Nanobody substitutions against a putative Se/S carrier protein-like domain

The target is a putative Se/S carrier protein-like domain-containing protein from Eubacteriales, possibly just one domain of it. The site spans a helix, neighboring strands and the loop leading from that helix into a strand.

Target sequence: MKKTVFVFGTLTYTQRGREALRRRGILTKIIRTPVQYRNGSCGYSLLVINRVDESVEILRAMNIPVQGVYPADLE

Starting nanobody, the binder: QVQLVESGGGVVQPGRSLRLSCAASGSTFGTVLMGWYRQAPGKQRELVASINAINGEINYADSVKGRFTISRDNSKNTMYLQMNSLKPEDTAVYYCYAYVLGNGGRRGWLLDKYWGQGTQVTVSS

Numbering is sequential along each chain, with no antibody scheme. Structures and binding changes alike come from a computer's assessment of each variant, not from measurement.

Initially, binder Leu33 (CDR1), Tyr99 and Leu111 (CDR3) gather around target Val56 on the helix. CDR2 reaches target Lys2, Thr4, Asp53 and Val69 to Pro71, while CDR3 also follows Asn63 to Gly68. Every substitution is in the binder, and each variant is compared with the baseline, the best design so far.

1. Aspartate in place of Asn55, glycine in place of Arg107, alanine in place of Gly108 and methionine in place of Leu110 are together predicted to be harmful. Asp55 and Met110 keep their predecessors' contacts, but positions 107 and 108 lose their light touch near target Pro65. Elsewhere, binder Asn52 and Tyr99 lose hydrogen bonds to target Thr4 and Glu57, while Tyr37 and the Leu111 backbone gain bonds to target Glu57 and Arg60. No single substitution can be blamed, and none is kept.

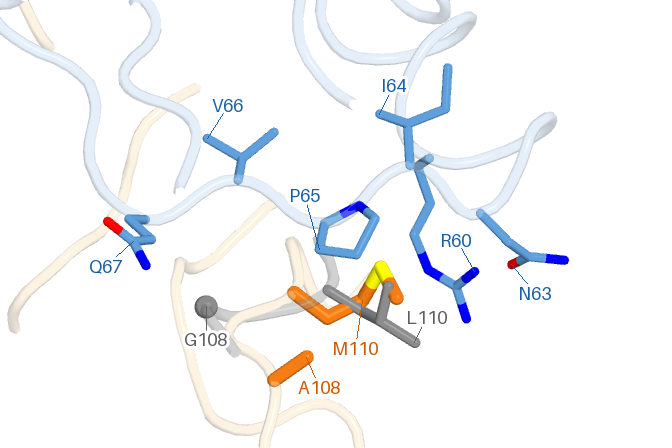
Methionine in place of Leu110 and alanine in place of Gly108 near target Arg60 and Asn63 to Gln67, with old side chains gray, new ones orange and target residues blue. Throughout, dashed lines are the polar contacts of just the one model drawn; the discussion ignores those that don't recur across predictions.

2. With isoleucine in place of Leu111 in CDR3, the modelled interface improves. Both residues lie against target Val56 and Arg60, and binder Leu101 actually loses contact with target Gly68. The contacts do not explain the gain, though isoleucine's branch near the backbone may fit the helix better. Ile111 joins the baseline.

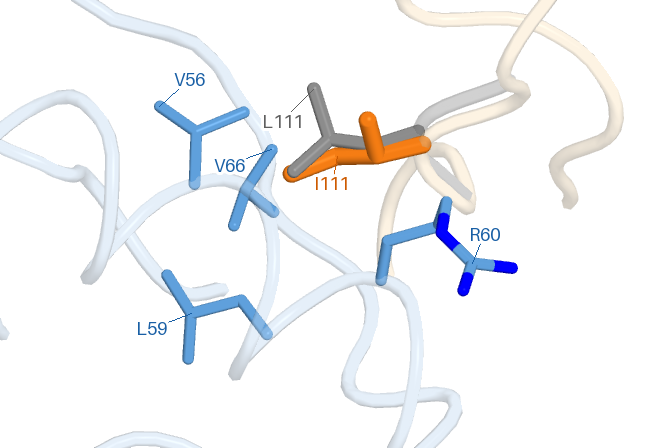
Isoleucine in place of Leu111, beside target Val56, Leu59, Arg60 and Val66.

3. Phenylalanine in place of Leu33, leucine in place of Ser50, aspartate in place of Asn59 and leucine in place of Ile111 give a large predicted loss. The binder can no longer be placed reliably. The old residues at 33, 50 and 59 all face target Asp53, so added bulk and negative charge there may contribute, alongside the reversal at 111. The baseline stands.

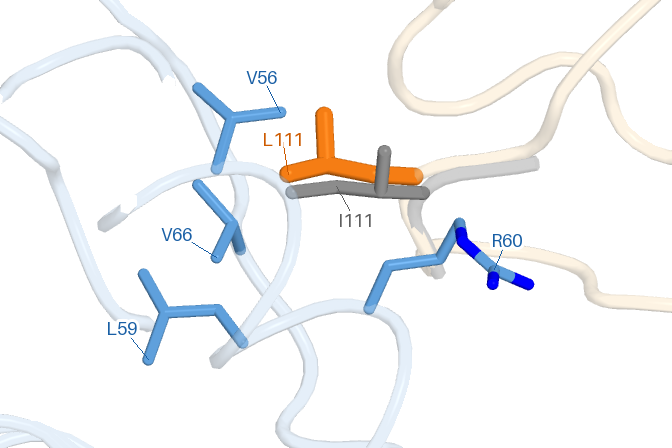
Leucine in place of Ile111, with target Val56, Leu59, Arg60 and Val66.

4. Glutamate in place of Leu33 alone sharply reduces predicted binding. Leucine sits against target Asp53 and Val56, whereas the variant has no trustworthy bound arrangement. A carboxylate is probably a poor replacement for the greasy surface covering Val56, especially beside another acid. Leu33 stays.

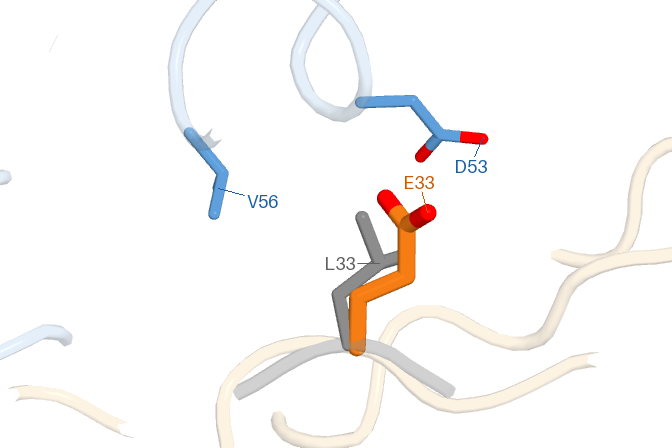
Glutamate in place of Leu33, laid onto the earlier design's pose near target Asp53 and Val56.

5. Threonine in place of Asn55 in CDR2 brings a predicted gain and is carried forward. Asparagine hydrogen-bonds to target Thr4 and, through backbone, to Lys2. Threonine simply rests against Lys2. Those bonds are evidently dispensable, but the contacts do not show why the change helps.

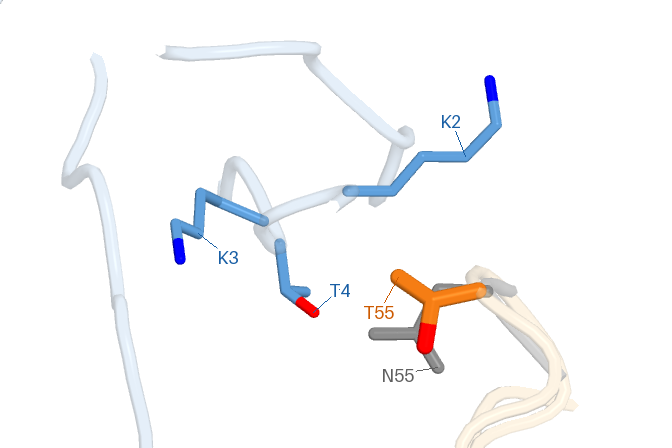
Threonine in place of Asn55, next to target Lys2, Lys3 and Thr4.

6. With phenylalanine in place of Ile54, lysine in place of Asn59, valine in place of Leu101 and methionine in place of Ile111, the modelled interface deteriorates badly. How this variant docks is uncertain. In the baseline, Ile54 covers target Val69 to Pro71, Leu101 meets Val69, Ile111 meets Val56 and Arg60, and Asn59 only grazes Asp53. Reshaping several hydrophobic contacts at once may be too disruptive, and nothing is retained.

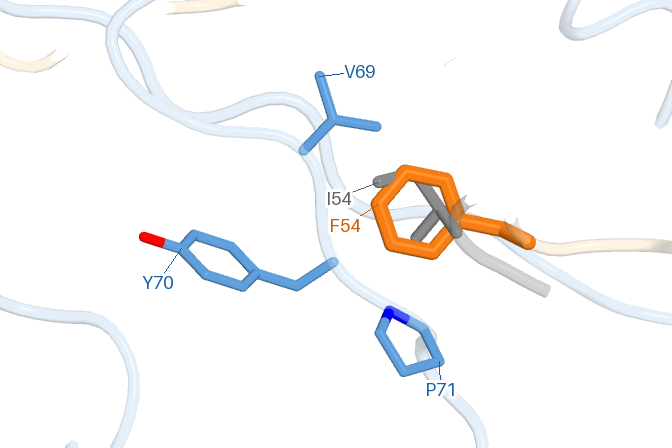
Phenylalanine in place of Ile54, alongside target Val69, Tyr70 and Pro71.

7. Serine in place of Leu33, asparagine in place of Ile54, phenylalanine in place of Leu101 and proline in place of Gly108 are predicted to be very harmful. No dependable complex emerges. The polar replacements remove hydrophobic cover from target Val56 and Val69, and proline restricts the CDR3 backbone. Either could matter, but their effects cannot be separated. The baseline is unchanged.

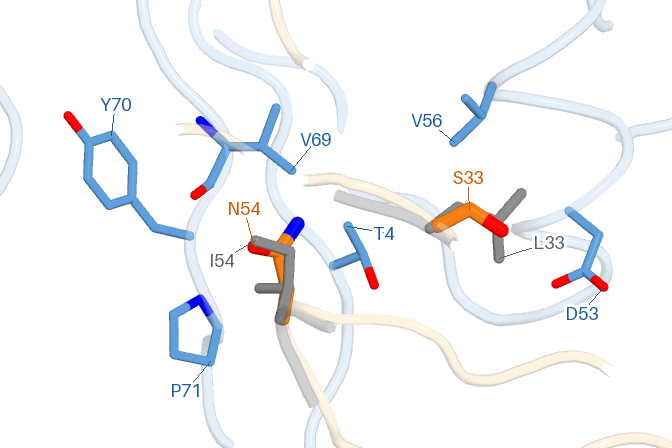
Asparagine in place of Ile54 and serine in place of Leu33, laid onto the earlier pose near target Asp53, Val56 and Val69 to Pro71.

8. Isoleucine in place of Val32, isoleucine in place of Leu33, glycine in place of Arg106 and glycine in place of Trp109 improve predicted binding. The CDR1 isoleucines keep the old contacts, 32 with target Val69 and 33 with Asp53 and Val56. Gly106 and Gly109 preserve backbone hydrogen bonds to target Gln67 and Val66, although tryptophan's contact with Gln67 disappears. Binder Leu101 gains target Val66 and Gly68, suggesting that the trimmed CDR3 settles better along the strand. All four enter the baseline and share the credit.

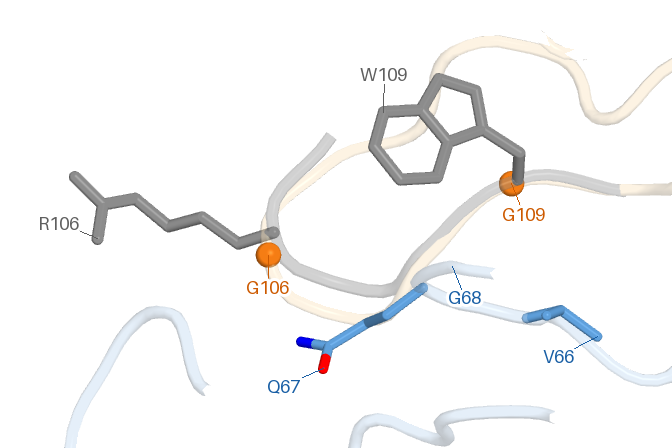
Glycine in place of both Trp109 and Arg106, by target Val66, Gln67 and Gly68.

9. Aspartate in place of Ser50 in CDR2 is predicted to be harmless, though not helpful enough to keep. Serine's hydrogen bond to target Asp53 gives way to a close approach of like charges, while binder Ile32 gains contact with target Val56. That tolerance suggests charge repulsion alone may not account for the glutamate result at position 33.

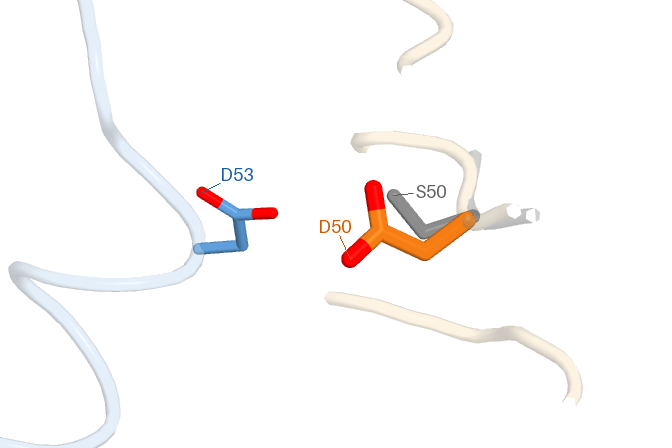
Aspartate in place of Ser50, facing target Asp53.

10. Arginine in place of Lys113 in CDR3 leaves predicted binding essentially unchanged. Lysine hardly reaches the helix. Arginine forms a salt bridge with target Glu57 but also lies against the positively charged Arg60, so attraction and repulsion may cancel. Lys113 remains.

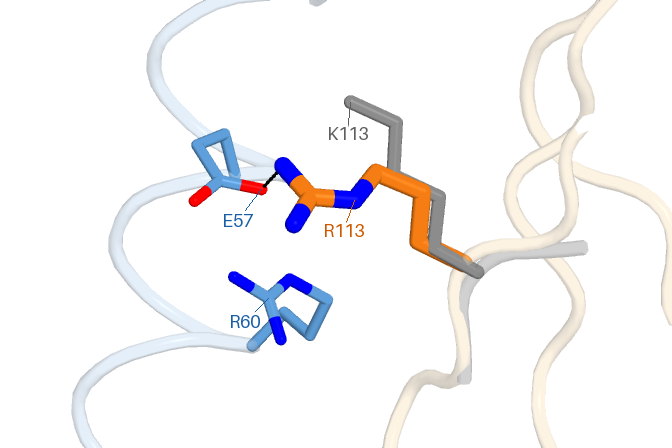
Arginine in place of Lys113, with target Glu57 and Arg60.

11. With isoleucine in place of Thr55, the modelled interface holds about level. Isoleucine keeps the contact with target Lys2 and extends to Pro71. Both side chains branch near the backbone, so shape may count for more here than threonine's hydroxyl. The baseline keeps threonine.

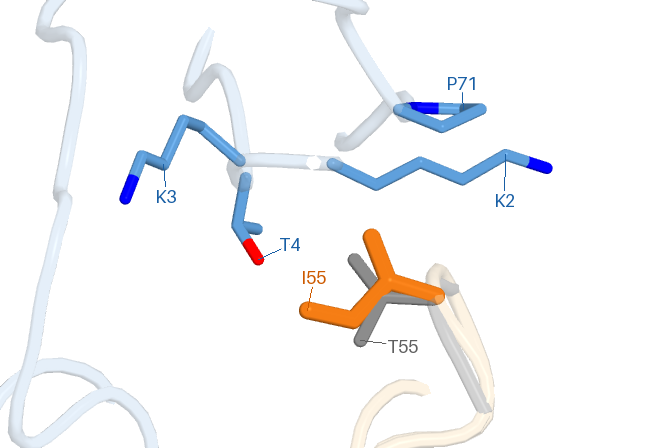
Isoleucine in place of Thr55, near target Lys2 to Thr4 and Pro71.

12. Asparagine in place of Gly106 brings no clear predicted gain or loss. The backbone hydrogen bond to target Gln67 fades to a glancing contact, so this CDR3 bond appears to contribute little. Gly106 is retained.

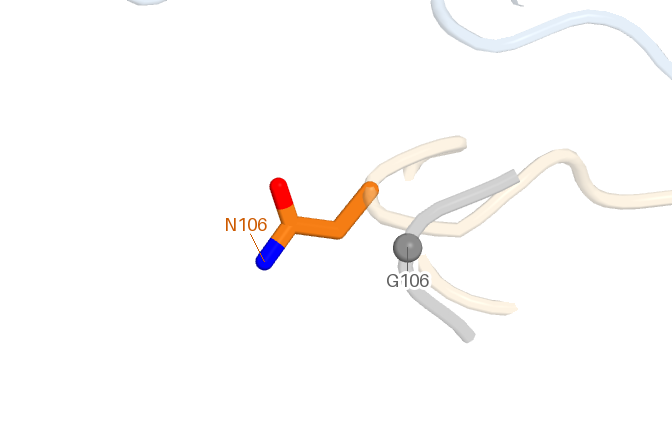
Asparagine in place of Gly106, with the old binder laid onto the new pose and no target residue close enough to draw.

13. Tyrosine in place of Ile54 is predicted to be harmful. Isoleucine spans target Val69, Tyr70 and Pro71, but tyrosine holds only Val69, leaving binder Thr55 to pick up Pro71. A long, flat ring seems to suit this stretch of strand less well than a compact aliphatic group. Ile54 stays.

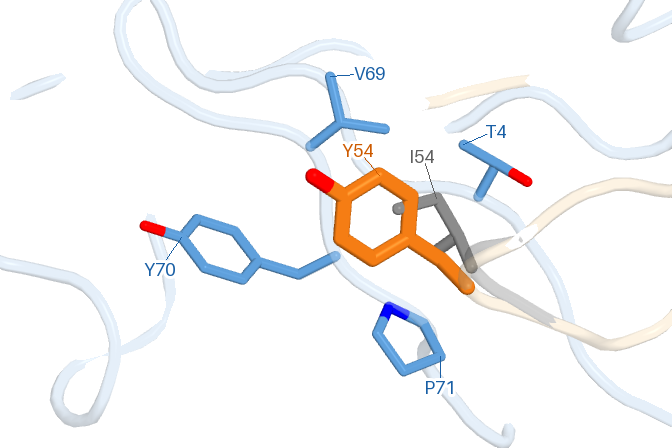
Tyrosine in place of Ile54, with target Thr4 and Val69 to Pro71.

14. Isoleucine in place of Thr31, valine in place of Ile32, phenylalanine in place of Thr55 and proline in place of Ile111 greatly reduce predicted binding. The variant's position on the target is unresolved. Thr31 has no steady contact to lose, and valine at 32 works in earlier baselines. Suspicion therefore falls on the ring near target Lys2 or the proline facing Val56 and Arg60, though neither is isolated. The set is dropped.

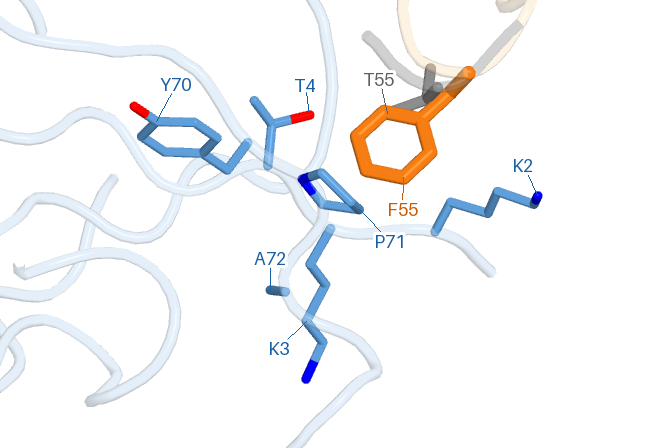
Phenylalanine in place of Thr55, near target Lys2 to Thr4 and Tyr70 to Ala72.

15. Lysine in place of Arg107, asparagine in place of Gly108, arginine in place of Gly109 and serine in place of Leu110 leave predicted binding about the same. Lys107 adds a backbone hydrogen bond with target Gln67, Asn108 leans on Tyr13 and Pro65, and Arg109 keeps the backbone bond with Val66. Ser110 gives up leucine's contacts with target Asn63 and Pro65. Meanwhile binder Ile111 shifts from target Val56 to Leu59 and Val66, and Leu101 gains Val69. This part of CDR3 seems able to trade contacts evenly, and the baseline stands.

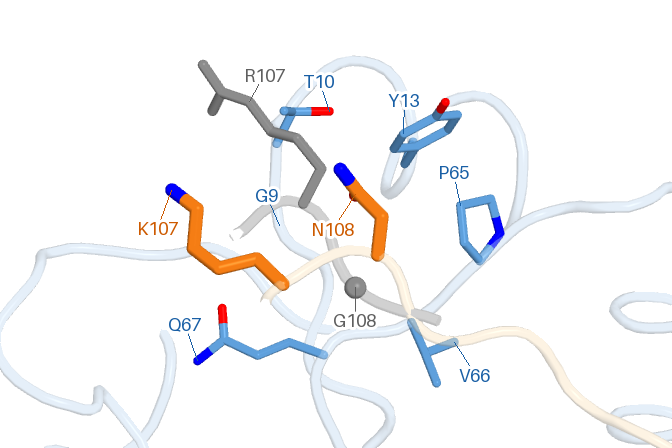
Lysine in place of Arg107 and asparagine in place of Gly108, near target Tyr13 and Pro65 to Gln67.

16. Asparagine in place of Ile111 causes a large predicted loss. Contact with target Val56 vanishes, Arg60 is only brushed, and neighboring binder Leu110 lets go of target Asn63 and Pro65. A hydrophobic side chain at 111 probably anchors this end of CDR3, a job the polar amide cannot do. Isoleucine remains.

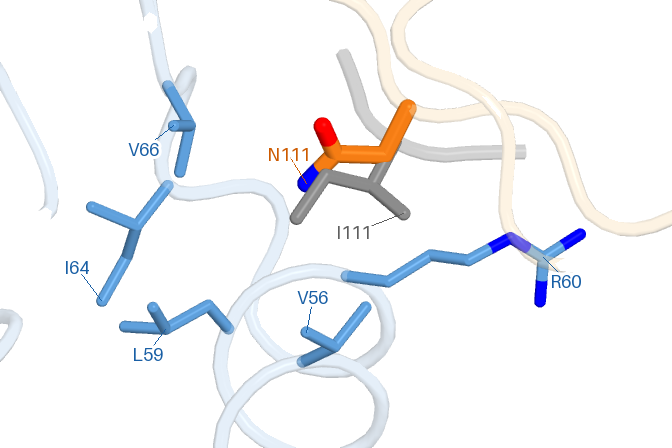
Asparagine in place of Ile111, among target Val56, Leu59, Arg60, Ile64 and Val66.

17. Phenylalanine in place of Leu101 is predicted to be harmless. Leucine touches target Val66 and Gly68, and the ring adds Gln67 and Val69. Binder Ile32 also gains target Val56, and Ile111 gains Leu59 and Val66. There is apparently room for a ring, but the broader contact brings no clear advantage, so Leu101 stays.

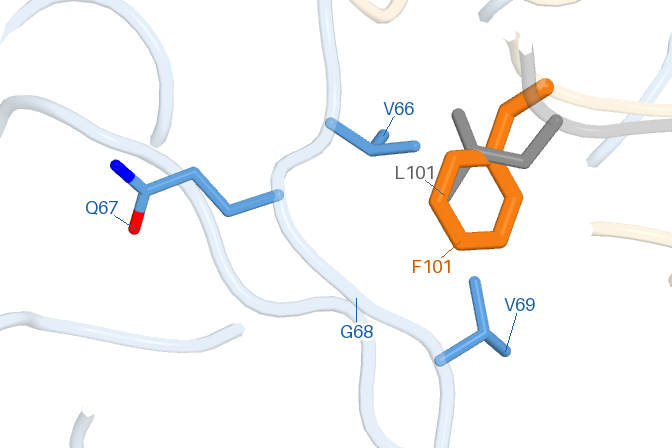
Phenylalanine in place of Leu101, along target Val66 to Val69.

18. With leucine in place of Arg107, predicted binding hardly moves. Arginine skims target Tyr13, Pro65 and Gln67, whereas leucine settles against Tyr13. Neither the charge nor the hydrophobic contact seems decisive at this edge of the site, and arginine is kept.

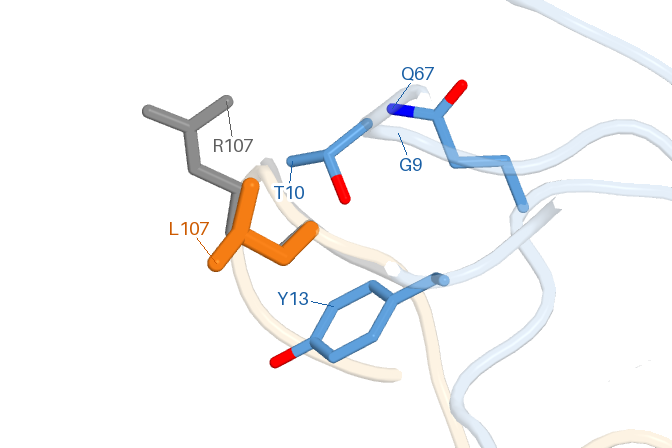
Leucine in place of Arg107, near target Gly9, Thr10, Tyr13 and Gln67.

19. With tryptophan in place of Ile32, the modelled interface deteriorates sharply. The ring keeps target Val69 and reaches Val56, but binder Asn52 loses its hydrogen bond to target Thr4, and Leu101 loses target Gly68. Such bulk in CDR1 probably pushes the neighboring loops out of position. Ile32 is retained.

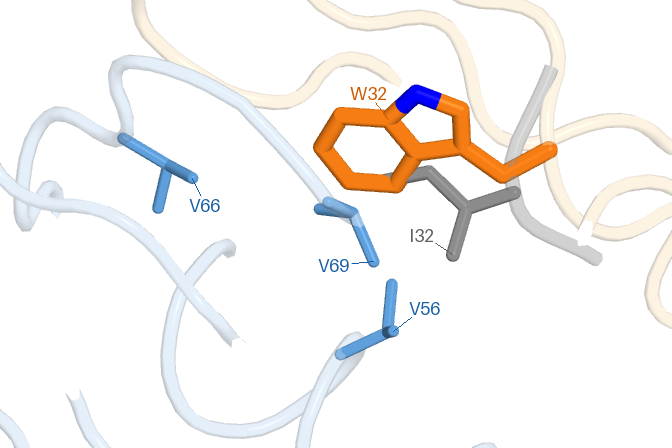
Tryptophan in place of Ile32, among target Val56, Val66 and Val69.

The best design overall is variant 8, which carries Ile32, Ile33, Thr55, Gly106, Gly109 and Ile111. Its interface is confidently modelled and predicted to be far better than the starting one.

Final sequence: QVQLVESGGGVVQPGRSLRLSCAASGSTFGTIIMGWYRQAPGKQRELVASINAITGEINYADSVKGRFTISRDNSKNTMYLQMNSLKPEDTAVYYCYAYVLGNGGGRGGLIDKYWGQGTQVTVSS

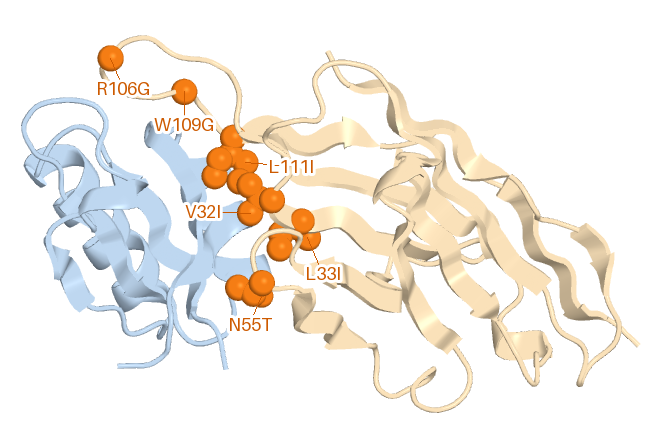
The final complex, with the target pale blue, the binder pale orange and side chains that differ from the start as orange spheres.

The predictions favor compact aliphatic side chains over the target's hydrophobic surface: binder Ile33 and Ile111 on Val56, and Ile32 and Ile54 on Val69. Binder Leu101 covers target Val66 and Gly68, where phenylalanine also fits. At binder position 55, threonine or isoleucine suits target Lys2.

Around this core, binder Tyr99 and Asn52 hydrogen-bond to target Glu57 and Thr4, though neither is tested by substitution. Position 109 bonds to target Val66 through its backbone and needs no large side chain. Positions 50, 106, 107 and 113 tolerate the replacements tried singly.

The predictions argue against glutamate at 33, asparagine at 111, tryptophan at 32 and tyrosine at 54. They favor preserving a close hydrophobic fit over adding bulk to the core or contacts at the rim.